Side-chain swaps in a minibinder against a VapC family toxin

The binder covers a largely nonpolar surface on a type II toxin-antitoxin system VapC family toxin from Actinomycetes. This surface runs from a helical face, across the N-terminal segment and a neighbouring strand, to a loop near the C-terminus. All structures here are computed, and each verdict reflects a prediction about the interface rather than a measured affinity.

Target sequence: MYTTAVTVAEIRYGIARLPDGQRRDSLQQAANEIFAAFPRQVLPFDLAAAGAYADVVAGRDRIGRPIDGFDAQIAAICRTQVAALATRNTKDFADTGIEVVDPWQGTAAEDR

Starting binder, 82 residues: DKKEIIKSLKKALKKYKNKGTENIIEVFEKLLKVFLKYGKLSEEKLEILENFIISFLDEAKNGKPPKIIFDHKSFFTLFFED

Computed backbone of the complex, before any changes:
């Protein structure tokens, strides 16, 4: 099981933008402990992924469904790793050339 | 009851631990510790977490080794927002 450096960046940004207070501090500590527990399971956005990123963005633009830049980077990493993406946000990653599953629905949502 | 759901989840993690799942089980054990320490866990959220973990472990038990990338953003949204 892996995640991406892009995912880590998005989570840390989401916490950093919260108002100062106990909730932000608690979430910061939770994120720190999660990421410290899996240091070898954070995959980088590397040069190979940069190539795949261009294909993902251009492909979505061609069908009139632009993809968010961070989502495109995650999809690009999945493509270069030949890996499925486990996410709640399956529609955001449609038509990116990767297998996407939603583990929170309890079933493989009619896709196999 | 929250306590019963947590016991059930810990038993499932231990039951599914084998040669093909040990790394994934360790990850889920660590995630559970963090969610218990920092998360706002209702019975509903604990049941969602339990179902997710068991469903994923059933897939792994069937010999699908982990070329699966998780979007931890989805975990974060579910257990720490709201």
């Amino acid at each position: 099981m892996y995640t991406t450096a892009v995912t880590v960046a998005e989570i840390r940004y989401g916490i950093a933008r919260l108002p100062d207070g106990q909730r932000r501090d608690s979430l910061q500590q939770a994120a720190n402990e999660i990421f410290a527990a899996f240091p070898r399971q954070v995959l980088p956005f590397d040069l190979a992924a940069a190539g795949a990123y261009a294909d993902v963005v251009a492909g979505r633009d061609r069908i009139g469904r632009p993809i968010d830049g961070f989502d495109a980077q995650i999809a690009a990493i999945c493509r270069t790793q030949v890996a499925a993406l486990a996410t709640r946000n399956t529609k955001d990653f449609a038509d990116t050339g990767i297998e996407v599953v939603d583990p929170w629905q309890g079933t493989a949502a009619e896709d196999r | 009851d929250k306590k019963e759901i947590i016991k059930s989840l810990k038993k499932a993690l231990k039951k599914y631990k084998n040669k093909g799942t040990e790394n994934i089980i360790e990850v889920f054990e660590k995630l559970l510790k963090v969610f218990l320490k920092y998360g706002k866990l209702s019975e509903e959220k604990l049941e969602i977490l339990e179902n997710f973990i068991i469903s994923f472990l059933d897939e792994a038990k069937n010999g699908k080794p982990p070329k699966i990338i998780f979007d931890h953003k989805s975990f974060f949204t579910l257990f720490f927002e709201d």

The binder's second helix lies against target Ala30, Glu33, Ile34 and Phe38, and its third reaches target Pro103 and Trp104. Its short strand makes backbone hydrogen bonds with target Tyr2, Ala84 and Ala86, and its fourth helix extends toward target Ile11 and Leu27. Every swap is in the binder, and each mutant is compared with the working design, the best one up to that point.

1. Val27→Met/Val34→Tyr alters the second helix, where Val27 touches target Met1 and Phe38, and Val34 sits against target Ala30, Glu33 and Ile34. The mutant is predicted to bind worse and has no reliable placement on the target. Both replacements are larger than valine, so crowding is plausible at either site.

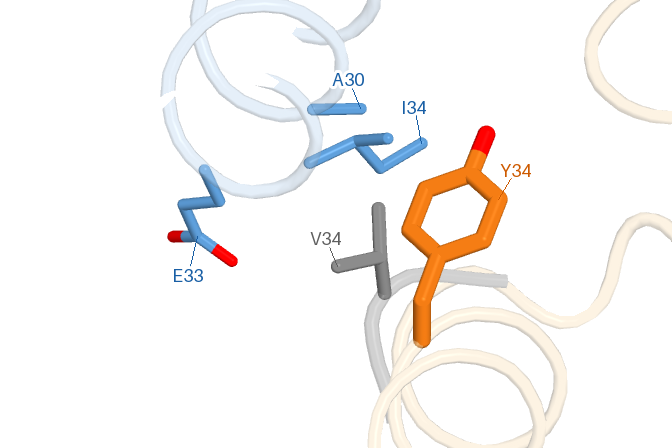
Val34→Tyr beside target Ala30, Glu33 and Ile34, with the old side chain gray, the new one orange and target residues blue. The close-ups each come from a single predicted structure, whose polar contacts are dashed; the text goes by what most predictions agree on, which may be fewer bonds.

2. In Asp71→Ile/His72→Met, the outgoing aspartate hydrogen-bonds to target Thr87 and the histidine to target Thr3. The pair is predicted to be tolerated, and the working design stays. Ile71 meets target Ile74, Leu85, Thr87 and Phe93, while Met72 only grazes Thr3, Thr7, Ile11 and Ile34. New nonpolar contact may roughly repay the lost hydrogen bonds.

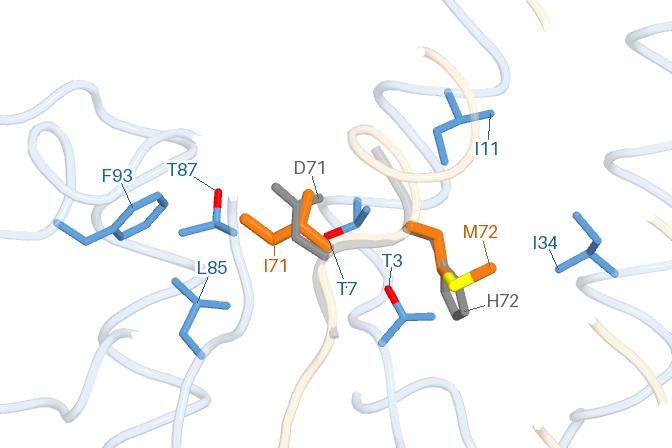
Asp71→Ile/His72→Met with target Thr3, Ile11, Ile34, Leu85, Thr87 and Phe93.

3. Ser55→Asn/Glu81→Leu replaces a serine with no lasting target contact and a glutamate that brushes target Arg23. Predicted binding is improved, and this becomes the working design. Asn55 also lacks a steady partner, but Leu81 rests on target Leu27, and binder Phe76 gains target Ala31 and Ile34. A larger hydrophobic patch is a likely explanation, though the swaps are not tested separately.

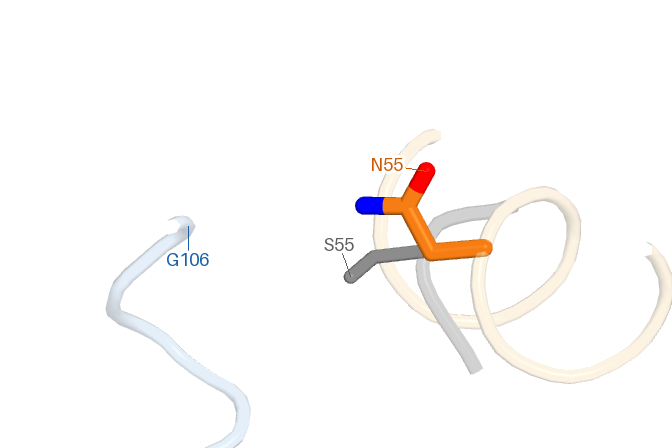
Ser55→Asn near target Gly106.

4. Val34→Lys/Lys73→Asp changes the valine lying against target Ala30, Glu33 and Ile34, and a lysine that now forms a salt bridge with target Glu10. This is predicted to be severely damaging, and no dependable complex emerges. Lys34 would bring charge into a mostly nonpolar contact, while Asp73 would face another acid. Either could be costly.

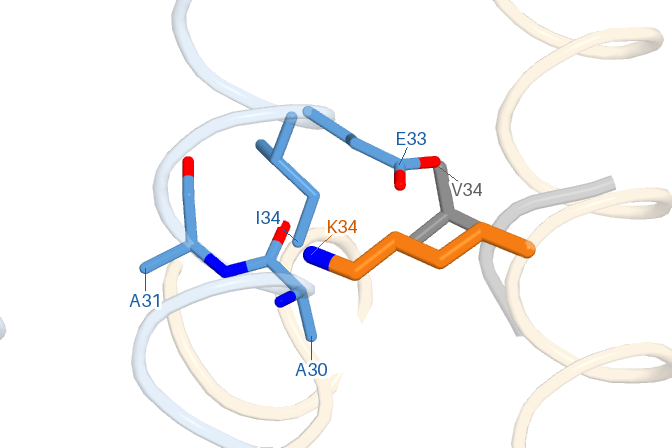
Val34→Lys laid onto the earlier design's pose, with target Ala30, Ala31, Glu33 and Ile34.

5. Lys67→Met/Phe80→Trp comes next. Lys67 touches target Tyr2 and Ala83 and hydrogen-bonds to Gln81 and, through its backbone, Ala84; Phe80 lies on target Leu27, Ala30 and Ile34, its backbone bonded to Arg23. The swaps are expected to hurt, and the binder's position becomes uncertain. Tryptophan may be too bulky against the target helix, although the change at 67 could contribute.

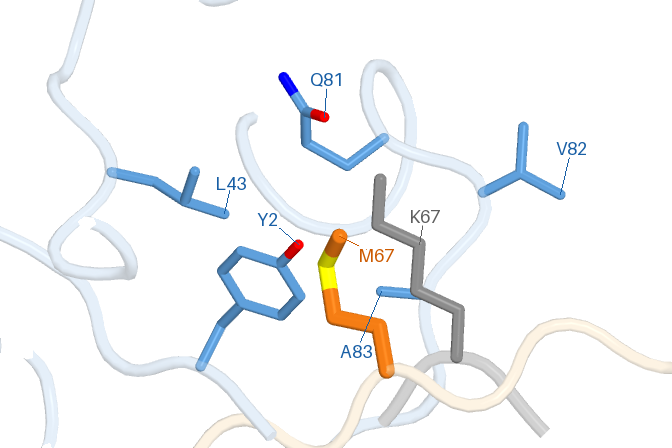
Lys67→Met with target Tyr2, Leu43, Gln81, Val82 and Ala83.

6. Lys30→Met/Phe80→Asp removes a lysine touching target Ala37 and the same phenylalanine over target Leu27, Ala30 and Ile34. Predicted binding is sharply reduced, with no trustworthy pose to inspect. Aspartate is the stronger suspect, since it would put a small charged group where a ring covers hydrophobic surface.

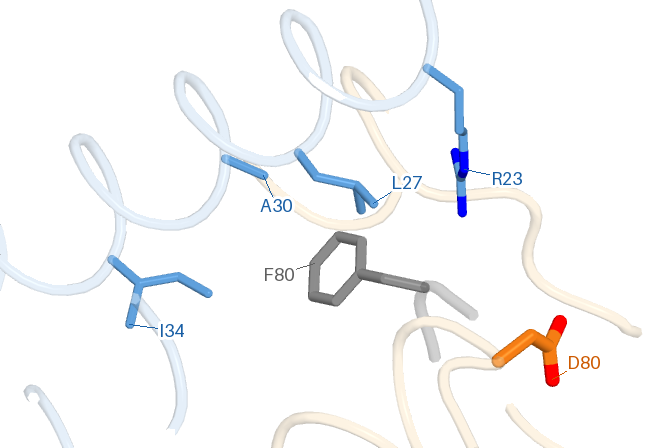
Phe80→Asp laid onto the earlier design's pose, with target Arg23, Leu27, Ala30 and Ile34.

7. Glu47→Lys/Ile48→Lys/Lys67→Pro/Phe70→Leu spans the third helix and the strand region. Glu47 has no steady partner, Ile48 touches target Trp104, Lys67 bonds to target Gln81 and Ala84, and Phe70 contacts target Met1 and Ala86 while bonding through its backbone to Tyr2 and Thr3. The combination is predicted to be harmful. Without a credible docked structure, these four swaps cannot be disentangled, though losing the ring at 70 is one possible cause.

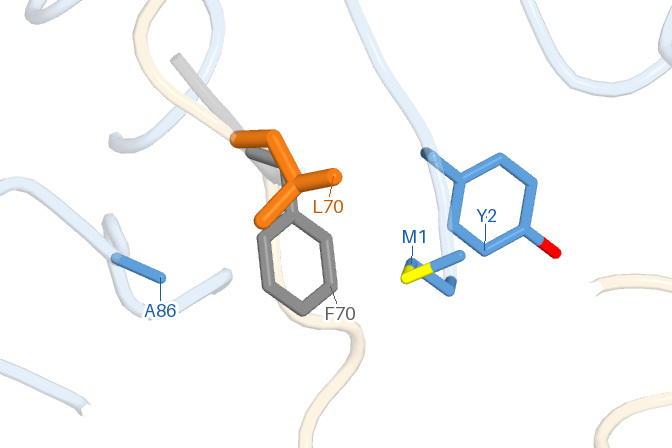
Phe70→Leu with target Met1, Tyr2 and Ala86.

8. Ser74→Glu/Leu81→Met affects the fourth helix, where Ser74 sits against target Arg88 and Trp104, and Leu81 against target Leu27. The mutant is predicted to bind worse, and its placement is unresolved. Glutamate might seem a good partner for the arginine, but it could be too large for the space beside the tryptophan. The more flexible Met81 may also matter.

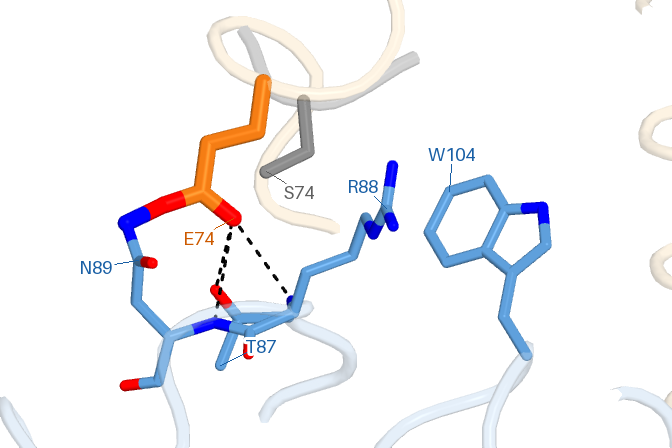
Ser74→Glu with target Thr87, Arg88, Asn89 and Trp104.

9. Ile69→Val/His72→Leu shortens a strand residue touching target Tyr2, Thr3, Leu43, Ile77, Cys78, Ala83 and Leu85, and replaces the histidine bonded to target Thr3. This is predicted to be advantageous, and both swaps are carried forward. Val69 touches fewer residues but keeps its backbone bonds to target Ala84 and Ala86. Leu72 nestles among target Ile11, Ile34, Phe35 and Phe38, a hydrophobic pocket that it seems to fill better than histidine or the earlier methionine.

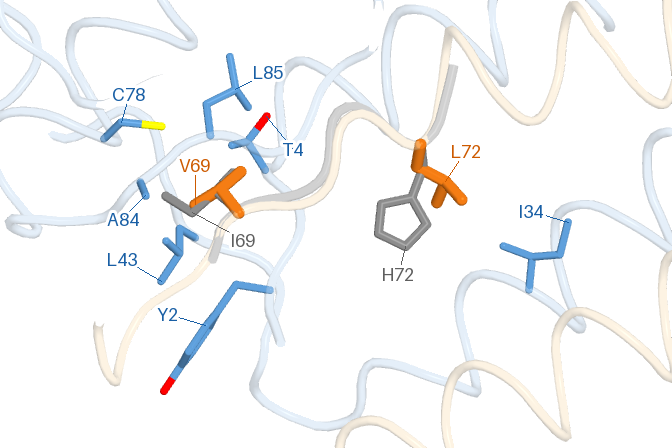
Ile69→Val/His72→Leu with target Tyr2, Ile34, Leu43, Cys78, Ala84 and Leu85.

10. With Ile48→Met/Phe70→His, the old isoleucine is only brushing target Trp104, and the phenylalanine lies on target Met1 with its backbone paired to Tyr2. Predicted binding is reduced. Met48 reaches Trp104 and His70 adds contacts with target Ala86 and Thr3, but binder Lys30 and Val34 lose contacts along the target helix. A polar ring may suit the Met1 neighbourhood less well.

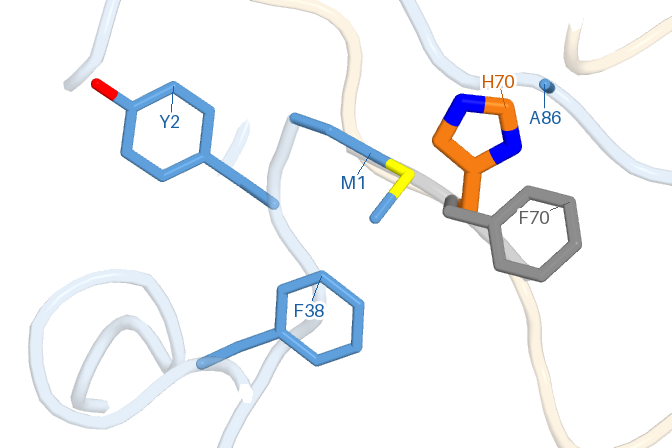
Phe70→His with target Met1, Tyr2, Phe38 and Ala86.

11. Phe52→Leu/Phe70→Tyr changes two rings, the first on target Pro103 and Trp104, the second on target Met1. The pair is expected to hurt. Leu52 keeps only Pro103, and although Tyr70 adds target Ala86, binder Leu72 loses target Ile11 and Ile34. The cost may come from weaker coverage of Trp104 or from a hydroxyl at 70 that shifts the neighbouring packing.

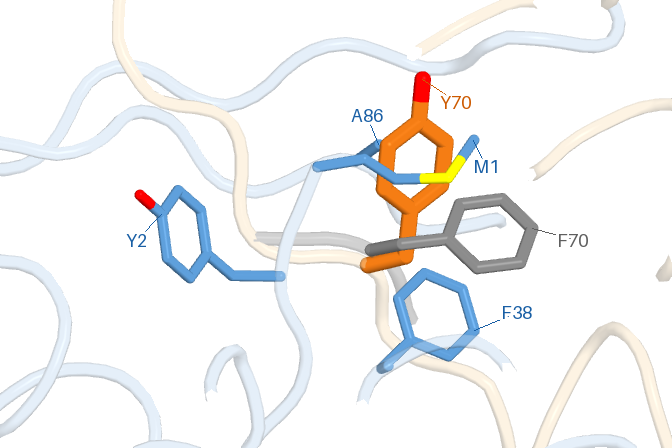
Phe70→Tyr with target Met1, Tyr2, Phe38 and Ala86.

12. Phe28→Leu/Leu72→Asp replaces a ring touching target Met1 and the leucine among target Ile11, Ile34, Phe35 and Phe38. These swaps are predicted to be damaging. Leu28 loses its hold on Met1, and Asp72 merely skims the pocket. A carboxylate is expensive to strip of water, and these hydrophobic walls probably offer little in return.

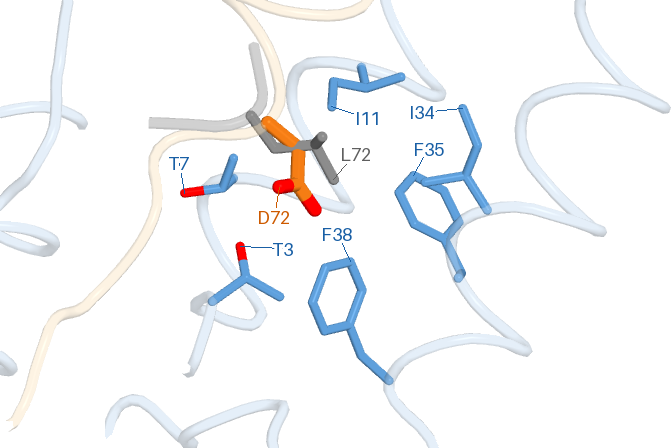
Leu72→Asp with target Thr3, Thr7, Ile11, Ile34, Phe35 and Phe38.

13. In Ile48→Lys/Asn51→Lys/Phe52→Tyr/Lys67→Pro, the first two residues graze target Trp104 and Pro103 respectively, Phe52 touches both, and Lys67 contacts target Tyr2, Gln81, Ala83 and Ala84. The set is predicted to be helpful and becomes the working design. Neither new lysine has a steady partner, but Tyr52 makes a backbone hydrogen bond with Trp104, which binder Phe56 and Phe70 now also touch. Pro67 keeps Ala83 and the Ala84 backbone bond. Closer enclosure of the tryptophan may explain the gain. Lys48 and Pro67 both appeared in mutant 7, so its loss more likely involves Lys47, Leu70 or the different background.

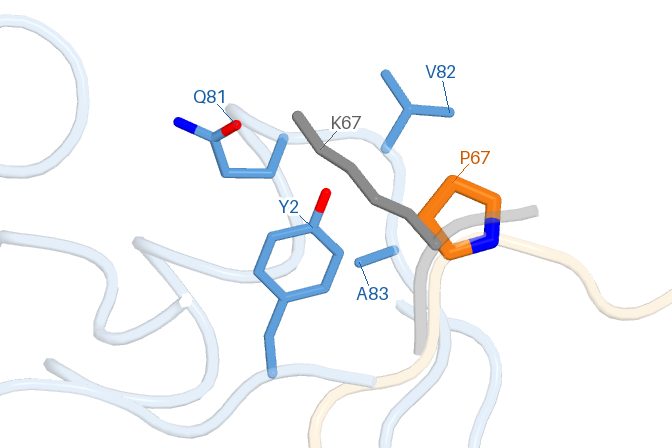
Lys67→Pro with target Tyr2, Gln81, Val82 and Ala83.

14. Tyr52→Val/Asp58→Lys/Ser74→Ala replaces the tyrosine on target Trp104, an aspartate with no steady contact, and a serine now just brushing target Asn89. The mutant is predicted to bind better, and all three swaps are kept. Val52 touches target Pro103 and Trp104, Ala74 meets target Arg88 and Trp104, and Lys58 remains free. Binder Asn55 bonds to the Pro103 backbone, while Phe56 leaves that loop. Small nonpolar side chains may let the loop settle closely, despite binder Lys40 now approaching the like charge of target Arg23.

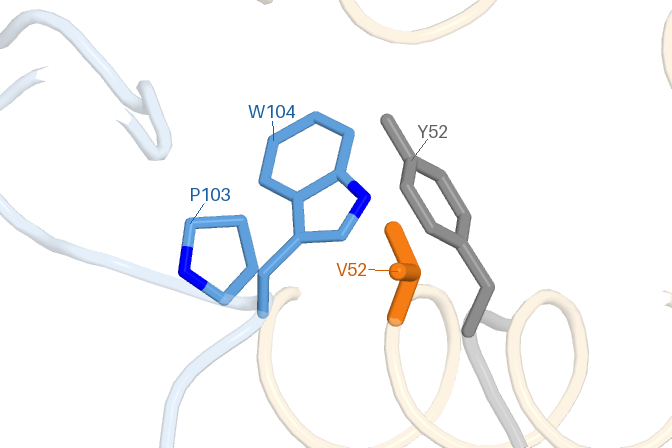
Tyr52→Val with target Pro103 and Trp104.

15. Ser42→Thr/Glu50→His/Pro65→Lys involves three residues with no lasting target contact. Predicted binding is essentially unchanged, so the working design is retained. The replacements find no steady partners either, and the only added contact is between binder Val69 and target Thr3. These positions probably contribute little to recognition.

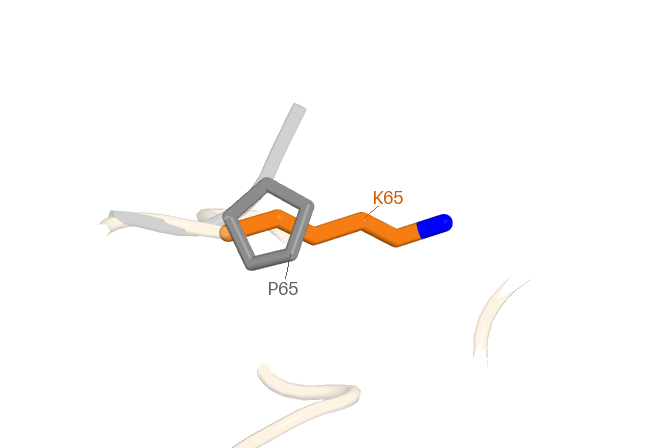
Pro65→Lys, with no target residue close enough to be drawn.

16. Val27→Ile/Glu59→Tyr enlarges the valine against target Met1 and Phe38 and a glutamate touching target Val101. This is predicted to be harmful. Ile27 keeps the same partners, and Tyr59 keeps Val101 while adding a hydrogen bond to target Glu99, so the contacts do not explain the loss. Together with the earlier methionine, it hints at limited room at 27.

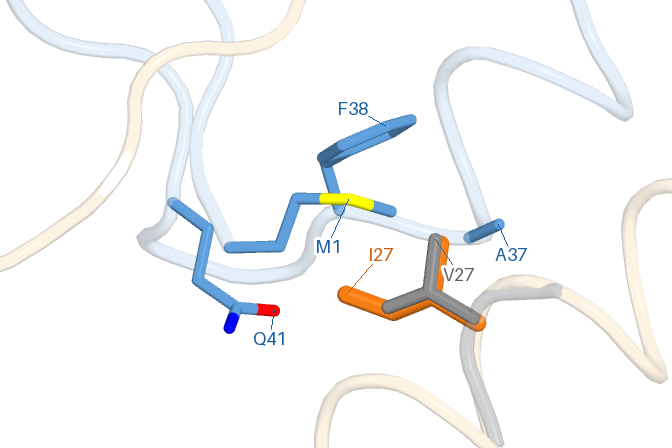
Val27→Ile with target Met1, Ala37, Phe38 and Gln41.

17. Val34→Asp/Val52→Glu changes one valine against target Ala30, Glu33 and Ile34 and another against target Pro103 and Trp104. The pair is expected to hurt badly, and no convincing binding mode remains. Both swaps put charge onto nonpolar surface, and Asp34 may also be repelled by target Glu33.

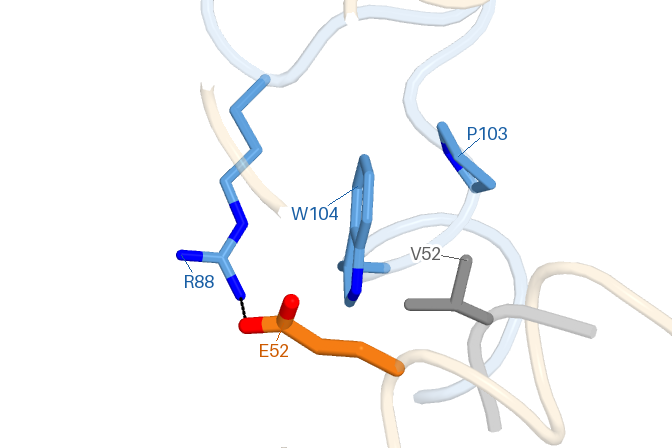
Val52→Glu with target Arg88, Pro103 and Trp104.

18. Lys48→Glu/Glu50→His/Asn62→Lys alters three residues without steady target partners. The mutant is predicted to bind far worse and is not kept. Glu48 forms a salt bridge with target Arg88 and a hydrogen bond to Trp104, yet binder Phe70 and Ala74 both lose that tryptophan. His50 and Lys62 make no lasting contact, and His50 was part of a neutral mutant earlier. The new polar contacts may displace more valuable packing, though the size of the drop is hard to explain.

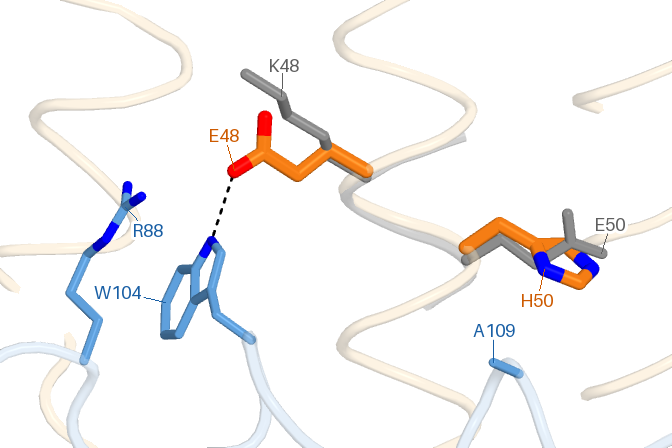
Lys48→Glu/Glu50→His with target Arg88, Trp104 and Ala109.

The best design overall is mutant 14, which accumulates the swaps of mutants 3, 9, 13 and 14. It has a confidently modelled interface and is predicted to bind far better than the starting design.

Final sequence: DKKEIIKSLKKALKKYKNKGTENIIEVFEKLLKVFLKYGKLSEEKLEKLEKVIINFLKEAKNGKPPPIVFDLKAFFTLFFLD

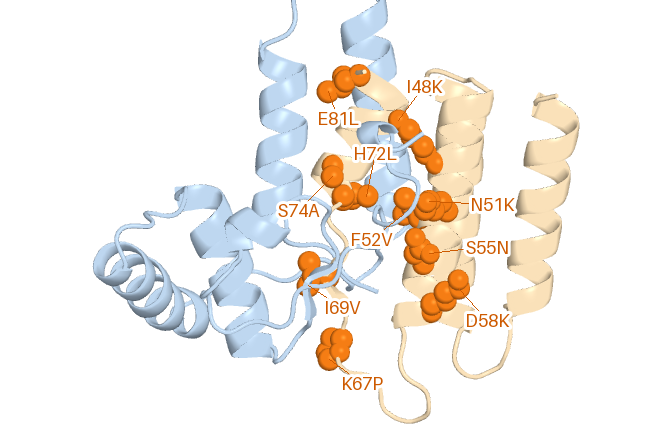
The whole final complex, with the target pale blue, the binder pale orange and side chains that differ from the start shown as orange spheres.

For this target, the predictions favor a backbone-paired strand flanked by closely fitted nonpolar side chains, with the caution that every swap was assessed alongside others. Binder residues 67 to 71 bond to the backbone of target Tyr2, Ala84 and Ala86, with proline accepted at 67, valine at 69 and phenylalanine preferred at 70. On the target's helical face, the favored arrangement is leucine at binder 72 in the Ile11/Ile34/Phe35/Phe38 pocket, phenylalanines at 76 and 80, leucine at 81, and compact valines at 27 and 34. Around target Pro103 and Trp104, binder Val52 and Ala74 supply small nonpolar surfaces and Asn55 a hydrogen bond. Binder Lys37 and Lys73 complement target Glu33 and Glu10.

The predictions argue against charge at binder 34, 52, 72 or 80, acids at 48, 73 or 74, extra bulk at 27, 34 or 80, and polar rings at 70. An added salt bridge or hydrogen bond is not enough to improve predicted binding, especially when nearby hydrophobic packing is lost.